# Side-chain replacements in a helical minibinder against Hsp90

The starting design was a 75-residue minibinder modelled with three helices against Hsp90, a heat-shock protein from Bacillota. All structures and binding effects described here were computed, and none has been tested by experiment.

Target sequence, possibly a single domain: MAKEEIVNKVKEVMNAPSCYSGLKKVCQAYLDAAGTADEEKAAVLLKKELKEDVNSIDHVIPFFESKEGAAFLGADTARNLAKAAHEAKDKGVKYCICPACTAGGWLLDHASEW

Starting binder: NRVKRVIKEIYNIFLEYRMAVKGIKLSDKEIKKVVEGAEKEAEKVIKKQPKSIQKELKKYMTLMTNIFAFALENQ

Predicted complex (target, then binder):
């Protein structure tokens, strides 16, 4: 069922270690409201938060290729992640390759279904 | 400008947390705890700023959150 799939994706977002804590709270609020009269309002708030917090793949690539990225990740790791991100982008991925953004991006792409 | 200075401060907060755990294998729970620690410190910095720039600073913080957690998951 499409609703069950949406709920599972919201759980994937909030349980990812990469999930921003503010997004986690809004995800939990949506799960608490699902199946109740408050679901529609919670969905609007979750869609708004996802648009603010899910990073596009075009925003992360410059970090991986920057001096700051190399210092943060290590030069070899930054280079490997930049290569992986470019390969993902070439295959049509629109969002950051981390678990929270992958699941969150899926929710944004399916926003009309929930 | 102020946005650039604060962005560098946020980056340095995350970098300090990154260096403190570099080379240490962490469970998913430990990763969440470490990343949330960095977020908490970054949020303190953001909350001191004019509201007109807080949204942009939060966007940068969430980018660093994603990258830091991802780096820890893959070390």
């Amino acid at each position: 069922m499409a609703k069950e799939e949406i709920v599972n994706k919201v759980k994937e977002v909030m349980n990812a270690p990469s999930c921003y804590s503010g997004l986690k709270k809004v995800c939990q609020a949506y799960l608490d409201a699902a199946g109740t009269a408050d679901e529609e309002k919670a969905a609007v708030l979750l869609k708004k938060e996802l648009k603010e917090d899910v990073n596009s793949i075009d925003h992360v690539i410059p970090f991986f290729e920057s001096k700051e990225g190399a210092a943060f990740l290590g030069a070899d790791t930054a280079r490997n992640l930049a290569k992986a991100a470019h390969e993902a982008k070439d295959k049509g991925v629109k969002y950051c390759i981390c678990p929270a953004c992958t699941a969150g991006g899926w929710l944004l792409d399916h926003a009309s279904e929930w | 400008n102020r946005v650039k200075r604060v962005i560098k401060e946020i980056y340095n907060i995350f970098l300090e947390y990154r260096m403190a755990v570099k080379g240490i294998k962490l469970s998913d729970k430990e990763i969440k705890k470490v990343v949330e620690g960095a977020e908490k410190e970054a949020e303190k910095v953001i909350k001191k700023q004019p509201k007109s720039i807080q949204k942009e600073l939060k966007k940068y913080m969430t980018l660093m959150t994603n990258i830091f957690a991802f780096a820890l998951e893959n070390q």

The binder's first helix gathered Tyr11, Phe14, Leu15 and Arg18 around target Phe72. Its second ran along the target loop bearing Pro17 and Tyr20. Its third stretched from an acidic patch on the target (Glu49, Glu52 and Asp53) to a hydrophobic surface that included Phe63, Phe64 and Leu81. Each variant below was made from the best design at that point, called the parent.

## 1. K32I+T62Y

Binder Lys32, in helix 2, lay against target Pro17 and hydrogen-bonded to the Asn15 backbone, close to the like charge of Lys24. Binder Thr62, in helix 3, rested on target Tyr20. Together, the replacements left predicted binding about the same, and the parent was retained.

Ile32 kept the Pro17 contact, while Tyr62 reached beyond Tyr20 to target Glu52 and Asp53, hydrogen-bonding to the latter. Binder Lys58, however, lost its contact with Tyr20 and its salt bridges to Glu49 and Glu52, so gains and losses may have cancelled.

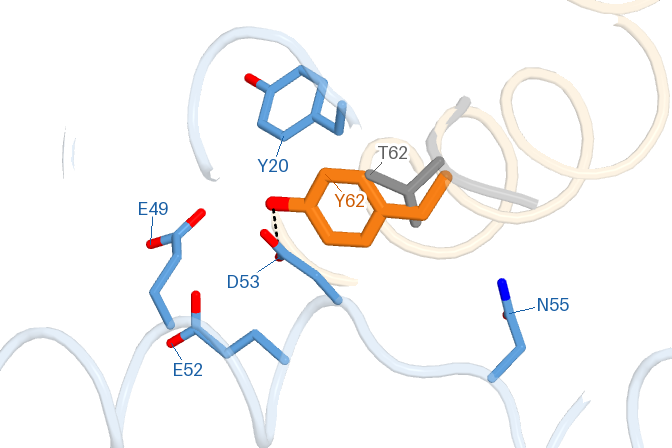
T62Y near target Tyr20, Glu52 and Asp53, with the old side chain in gray, the new one in orange and target residues in blue. Throughout, dashed lines are the polar contacts of just the one model drawn; the discussion ignores those that don't recur across predictions.

## 2. K58L

Binder Lys58, in helix 3, leaned on target Tyr20 and formed salt bridges across the acidic patch. Leucine was predicted to be a neutral change and was not kept.

Leu58 only grazed Tyr20 and had no charge to offer. Exposed salt bridges often gain little over interactions with water, which may explain why these seemed dispensable.

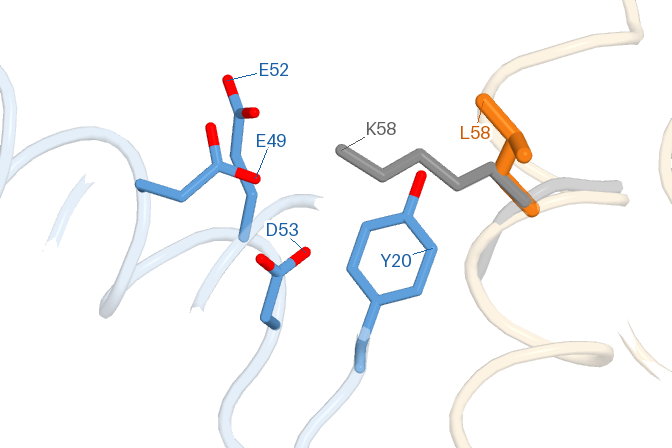
K58L beside target Tyr20, Glu49, Glu52 and Asp53.

## 3. E73S

Binder Glu73, near the end of helix 3, touched target Pro17. Relative to the parent, E73S was likely neutral for binding, and glutamate stayed.

The shorter serine made no lasting contact with the target, suggesting that this peripheral interaction contributed little.

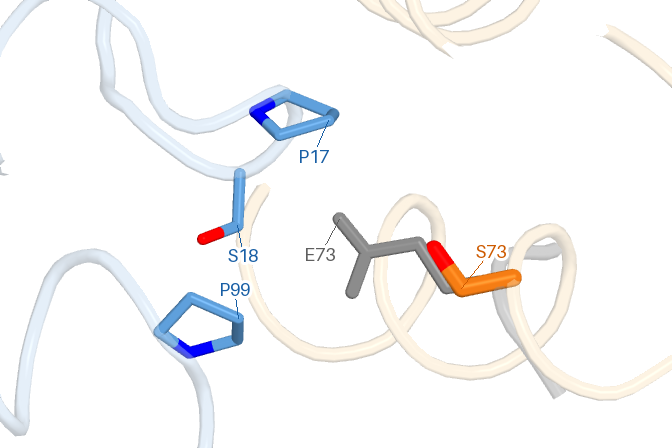
E73S with target Pro17, Ser18 and Pro99.

## 4. I67L

Binder Ile67, in helix 3, sat among target Phe63, Phe64, Phe72 and Leu73. I67L made for an essentially unchanged binder in the prediction, so the parent stood.

Leu67 held Phe63 and Phe64 but let go of Phe72 and Leu73. Leucine's greater preference for helices might have offset the reduced packing.

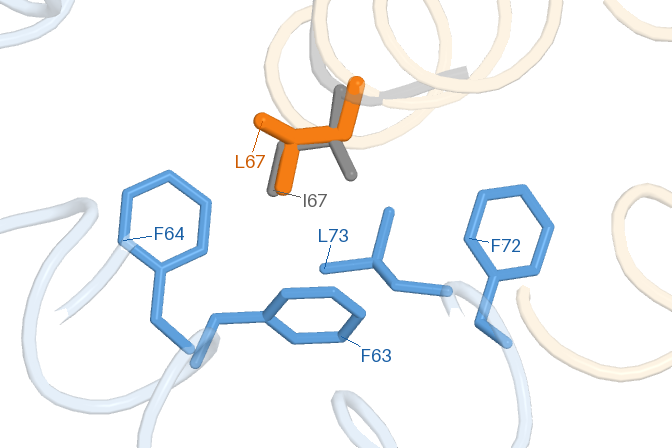
I67L among target Phe63, Phe64, Phe72 and Leu73.

## 5. I67M+F70L

Binder Ile67 was replaced again, together with Phe70, which lay one turn along the helix against target Leu81 and Pro99. The pair was predicted to bind better, and this variant became the parent.

Met67 contacted target Val60, Phe63, Phe64 and Phe72, and Leu70 settled against Phe64, Leu81 and Cys98. Binder Glu73 left Pro17. A flexible methionine beside a smaller aliphatic residue may have fitted this hydrophobic surface more closely, though neither replacement can be credited alone.

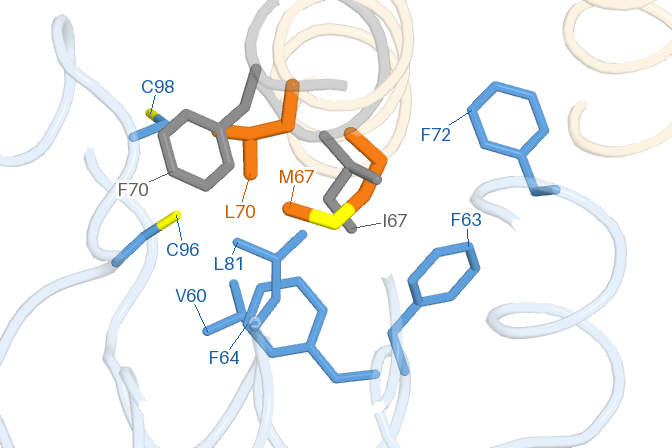
I67M+F70L with target Val60, Phe63, Phe64, Phe72, Leu81 and Cys98.

## 6. K58H+A69I

Binder Lys58 still engaged the acidic patch, while Ala69, farther along helix 3, sat against target Ser18. The combination was expected to be strongly detrimental to binding and was dropped.

His58 hydrogen-bonded to target Tyr20 but made no salt bridges, and Ile69 still touched Ser18. In helix 2, binder Asp28 and Ile31 lost target Pro17, and Glu43 lost its bond to Tyr20. Since K58L had removed the same salt bridges harmlessly, the likelier cause was bulk at position 69 displacing the target loop, although histidine may have contributed.

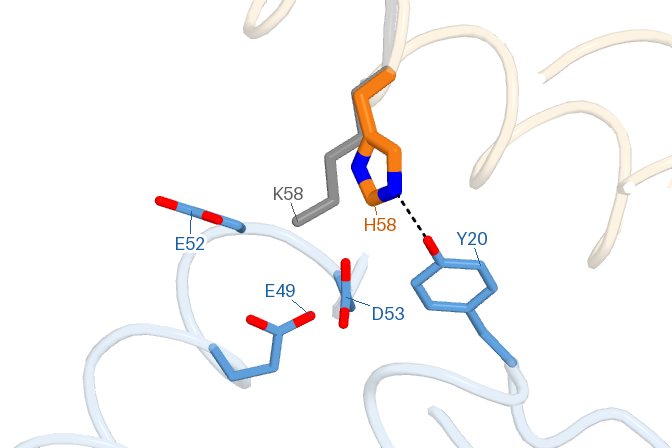
K58H beside target Tyr20, Glu49, Glu52 and Asp53.

## 7. N66Q

Binder Asn66, in helix 3, had begun with hydrogen bonds to target Ser18 and Asn55, but in the current parent it only rested on Cys98. N66Q made for a better predicted binder and was carried forward.

Gln66 kept Cys98 and hydrogen-bonded to Asn55 and the backbone of target Asp53. Binder Thr62 also gained a contact with Asp53, while binder Tyr11 and Leu63 lost some hydrophobic packing. The extra methylene probably brought the amide within reach of its polar partners.

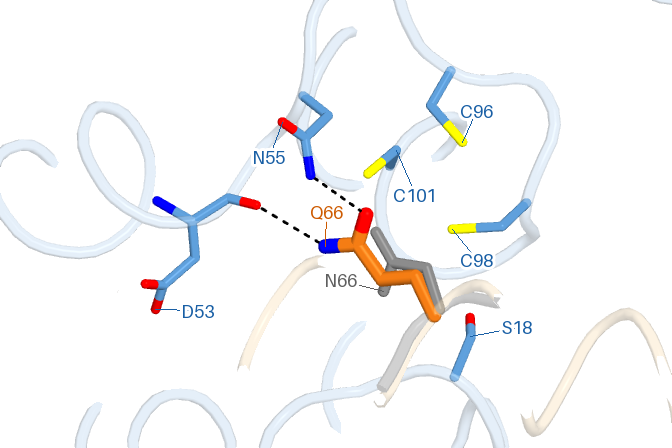
N66Q with target Ser18, Asp53, Asn55 and Cys98.

## 8. Q66L

Binder Gln66, now linking target Asp53 and Asn55, was exchanged for a nonpolar residue of similar size. The result was probably a worse binder, and glutamine remained.

Leu66 lay against target Asn55, Cys96 and Cys98 without hydrogen bonds. Binder Tyr11 and Leu63 regained target Phe63, but Thr62 lost Asp53 and Leu70 lost Cys98. Packing alone apparently could not substitute for a well-placed amide.

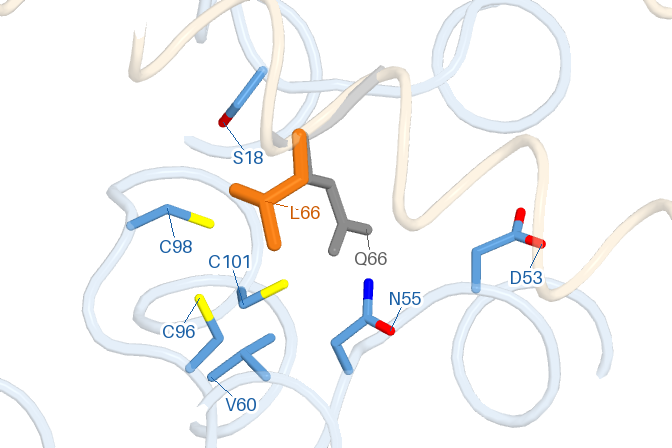
Q66L with target Asp53, Asn55, Cys96 and Cys98.

## 9. K55R+L70A

In helix 3, binder Lys55 formed a salt bridge with target Glu52, and Leu70 contacted target Phe64, Leu81 and Cys98. Relative to the parent, the pair was predicted to be highly detrimental and was not kept.

Arg55 preserved the salt bridge, whereas Ala70 scarcely reached Leu81. The lost hydrophobic packing was the more plausible cause, though the two replacements were not separated.

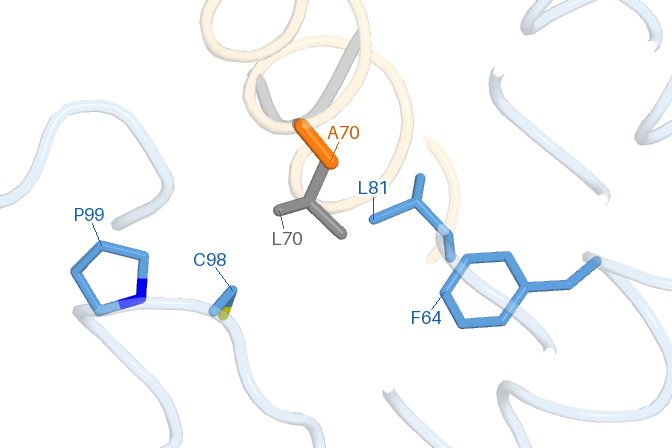
L70A with target Phe64, Leu81, Cys98 and Pro99.

## 10. L70V

Binder Leu70 was next replaced alone, at its site between target Phe64, Leu81 and Cys98. Valine made for a worse binder in the model, so leucine stayed.

Val70 retained Leu81 and Cys98 but fell short of Phe64. This position seemed to need leucine's reach, and valine's β-branch is also less comfortable in a helix.

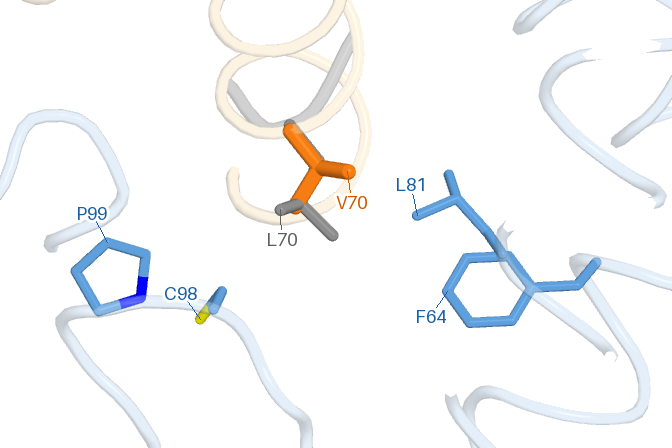
L70V with target Phe64, Leu81, Cys98 and Pro99.

## 11. Y11N+A69V

Binder Tyr11, in helix 1, lay across target Glu68 and Phe72 and hydrogen-bonded to the Glu68 backbone. Binder Ala69 touched target Pro17 and Ser18. This variant was computed to bind far worse and was set aside.

Asn11 had no stable contact with the target. Val69 added target Pro99, but binder Asp28 and Ile31 came away from Pro17, as they had in the variant carrying Ile69, and binder Glu39 lost a hydrogen bond to target Ser21. Loss of the aromatic ring, crowding at the loop, or both could have been responsible.

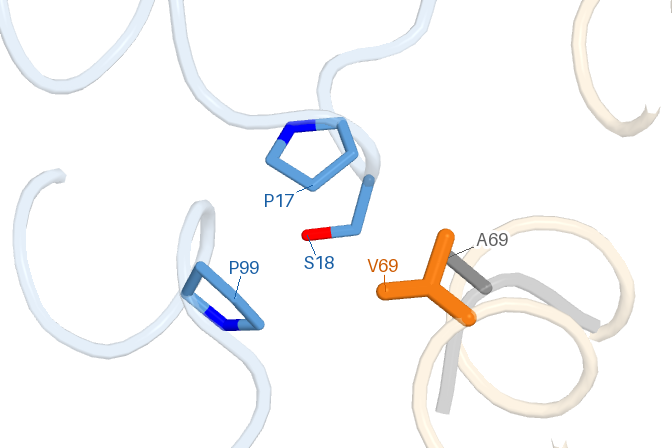
A69V with target Pro17, Ser18 and Pro99.

## 12. K32I

Binder Lys32 lay against target Asn15 and Pro17 and still hydrogen-bonded to the Asn15 backbone. On its own, K32I was predicted to benefit binding, and it joined the parent.

Ile32 touched only Pro17, so no new contact explained the gain. A hydrophobic side chain may have suited the proline ring, and removing a positive charge near target Lys24 may have helped. In the first variant, T62Y or the different parent could have masked that benefit.

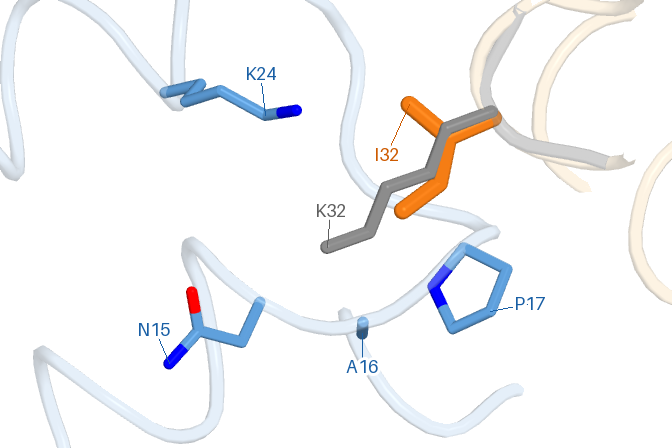
K32I with target Asn15, Ala16, Pro17 and Lys24.

## 13. M61F

Binder Met61, in helix 3, rested on the ring of target Tyr20. Phenylalanine was predicted to weaken binding and was not adopted.

Phe61 also contacted Tyr20, so the contacts did not account for the difference. A broad, rigid ring may simply have been harder to accommodate.

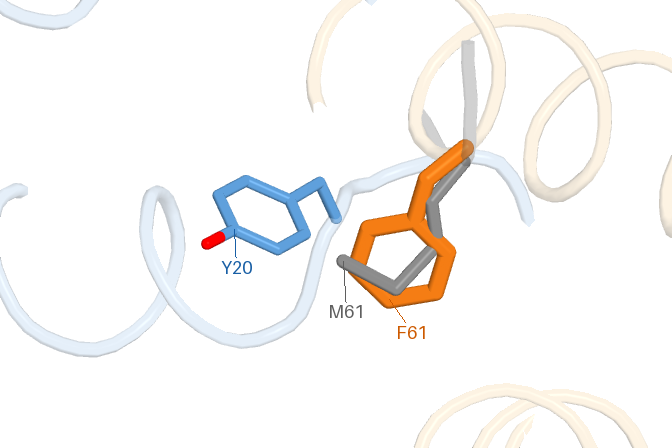
M61F against target Tyr20.

## 14. M61L

The same methionine on target Tyr20 was then changed to leucine. Compared with the parent, M61L was likely neutral for binding, and Met61 was retained.

Leu61 maintained the Tyr20 contact. Taken with the phenylalanine result, this suggested a preference for a medium-sized aliphatic side chain.

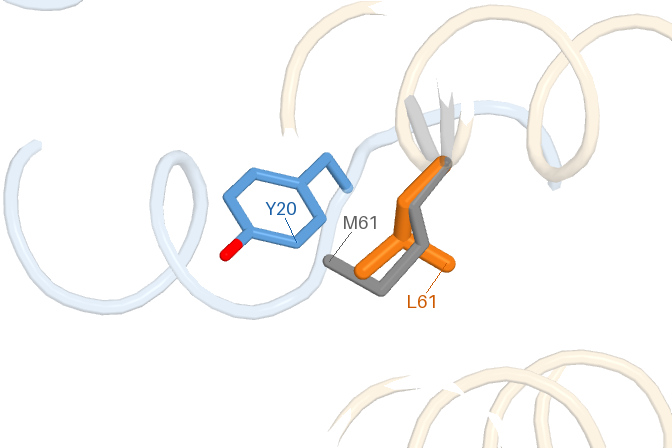
M61L against target Tyr20.

## 15. I31T

Binder Ile31, in helix 2, was one of several residues around target Pro17. I31T left modelled binding about where it was, and the parent was unchanged.

Thr31 only brushed Pro17, and binder Asp28 lost its contact there too. Binder Ile32 and Ala69 may have covered the proline adequately. Losing these same contacts was therefore unlikely to be the whole explanation for the variants with a larger residue 69.

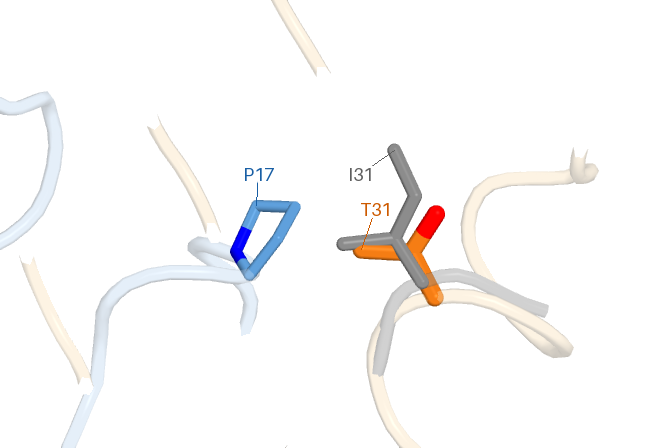
I31T beside target Pro17.

## 16. K58L

Binder Lys58, still touching target Tyr20 and bridging to Glu49, Glu52 and Asp53, was replaced by leucine in the current parent. The prediction was again a neutral change, and lysine stayed.

Leu58 gave up the salt bridges and made only glancing contact with Tyr20. The same result in two backgrounds strengthened the inference that these charge pairs added little net affinity.

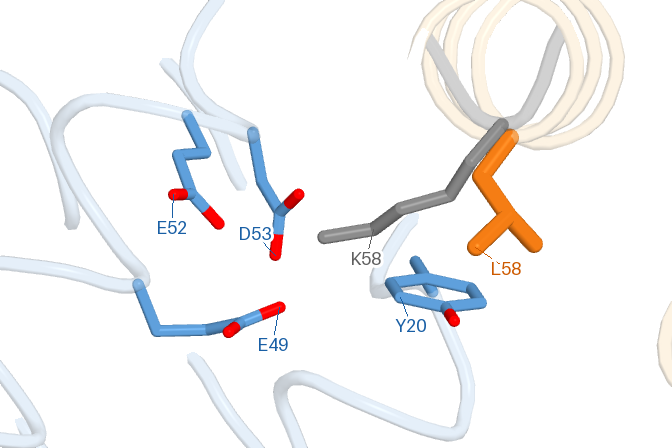
K58L with target Tyr20, Glu49, Glu52 and Asp53.

## The final design and what the target wants

The best design carried K32I+N66Q+I67M+F70L. It was predicted to bind far better than the start, and its interface was modelled with confidence.

Final binder: NRVKRVIKEIYNIFLEYRMAVKGIKLSDKEIIKVVEGAEKEAEKVIKKQPKSIQKELKKYMTLMTQMFALALENQ

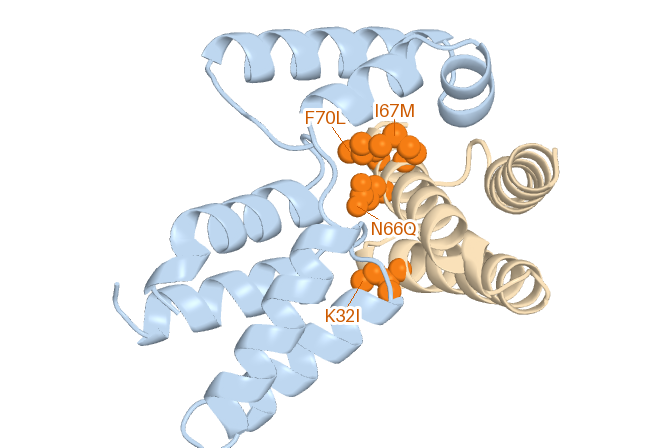
The final complex, with the target in pale blue, the binder in pale orange and the side chains that differ from the start as orange spheres.

The predictions favored a third helix that fitted the target's hydrophobic surface closely. Binder Met67 and Leu70 worked as a pair around target Phe64, and shortening position 70 was unfavorable. Beside them, position 66 did best with glutamine, which was long enough and polar enough to hydrogen-bond to target Asp53 and Asn55. Along the target loop, the models preferred isoleucine at binder position 32 against Pro17, and methionine or leucine at position 61 against Tyr20. Binder Tyr11, Phe14, Leu15, Arg18, Met64 and Phe68 surrounded target Phe72, though only Tyr11 was varied.

The predictions argued against leucine at binder position 66, a small residue at 70 and phenylalanine at 61. They also favored keeping Tyr11 and a small Ala69, although that evidence came only from paired replacements. Binder Ile31, Lys58 and Glu73 each tolerated a replacement, suggesting that this target rewards well-fitted nonpolar side chains and a well-placed amide more than salt bridges from position 58 to its acidic patch.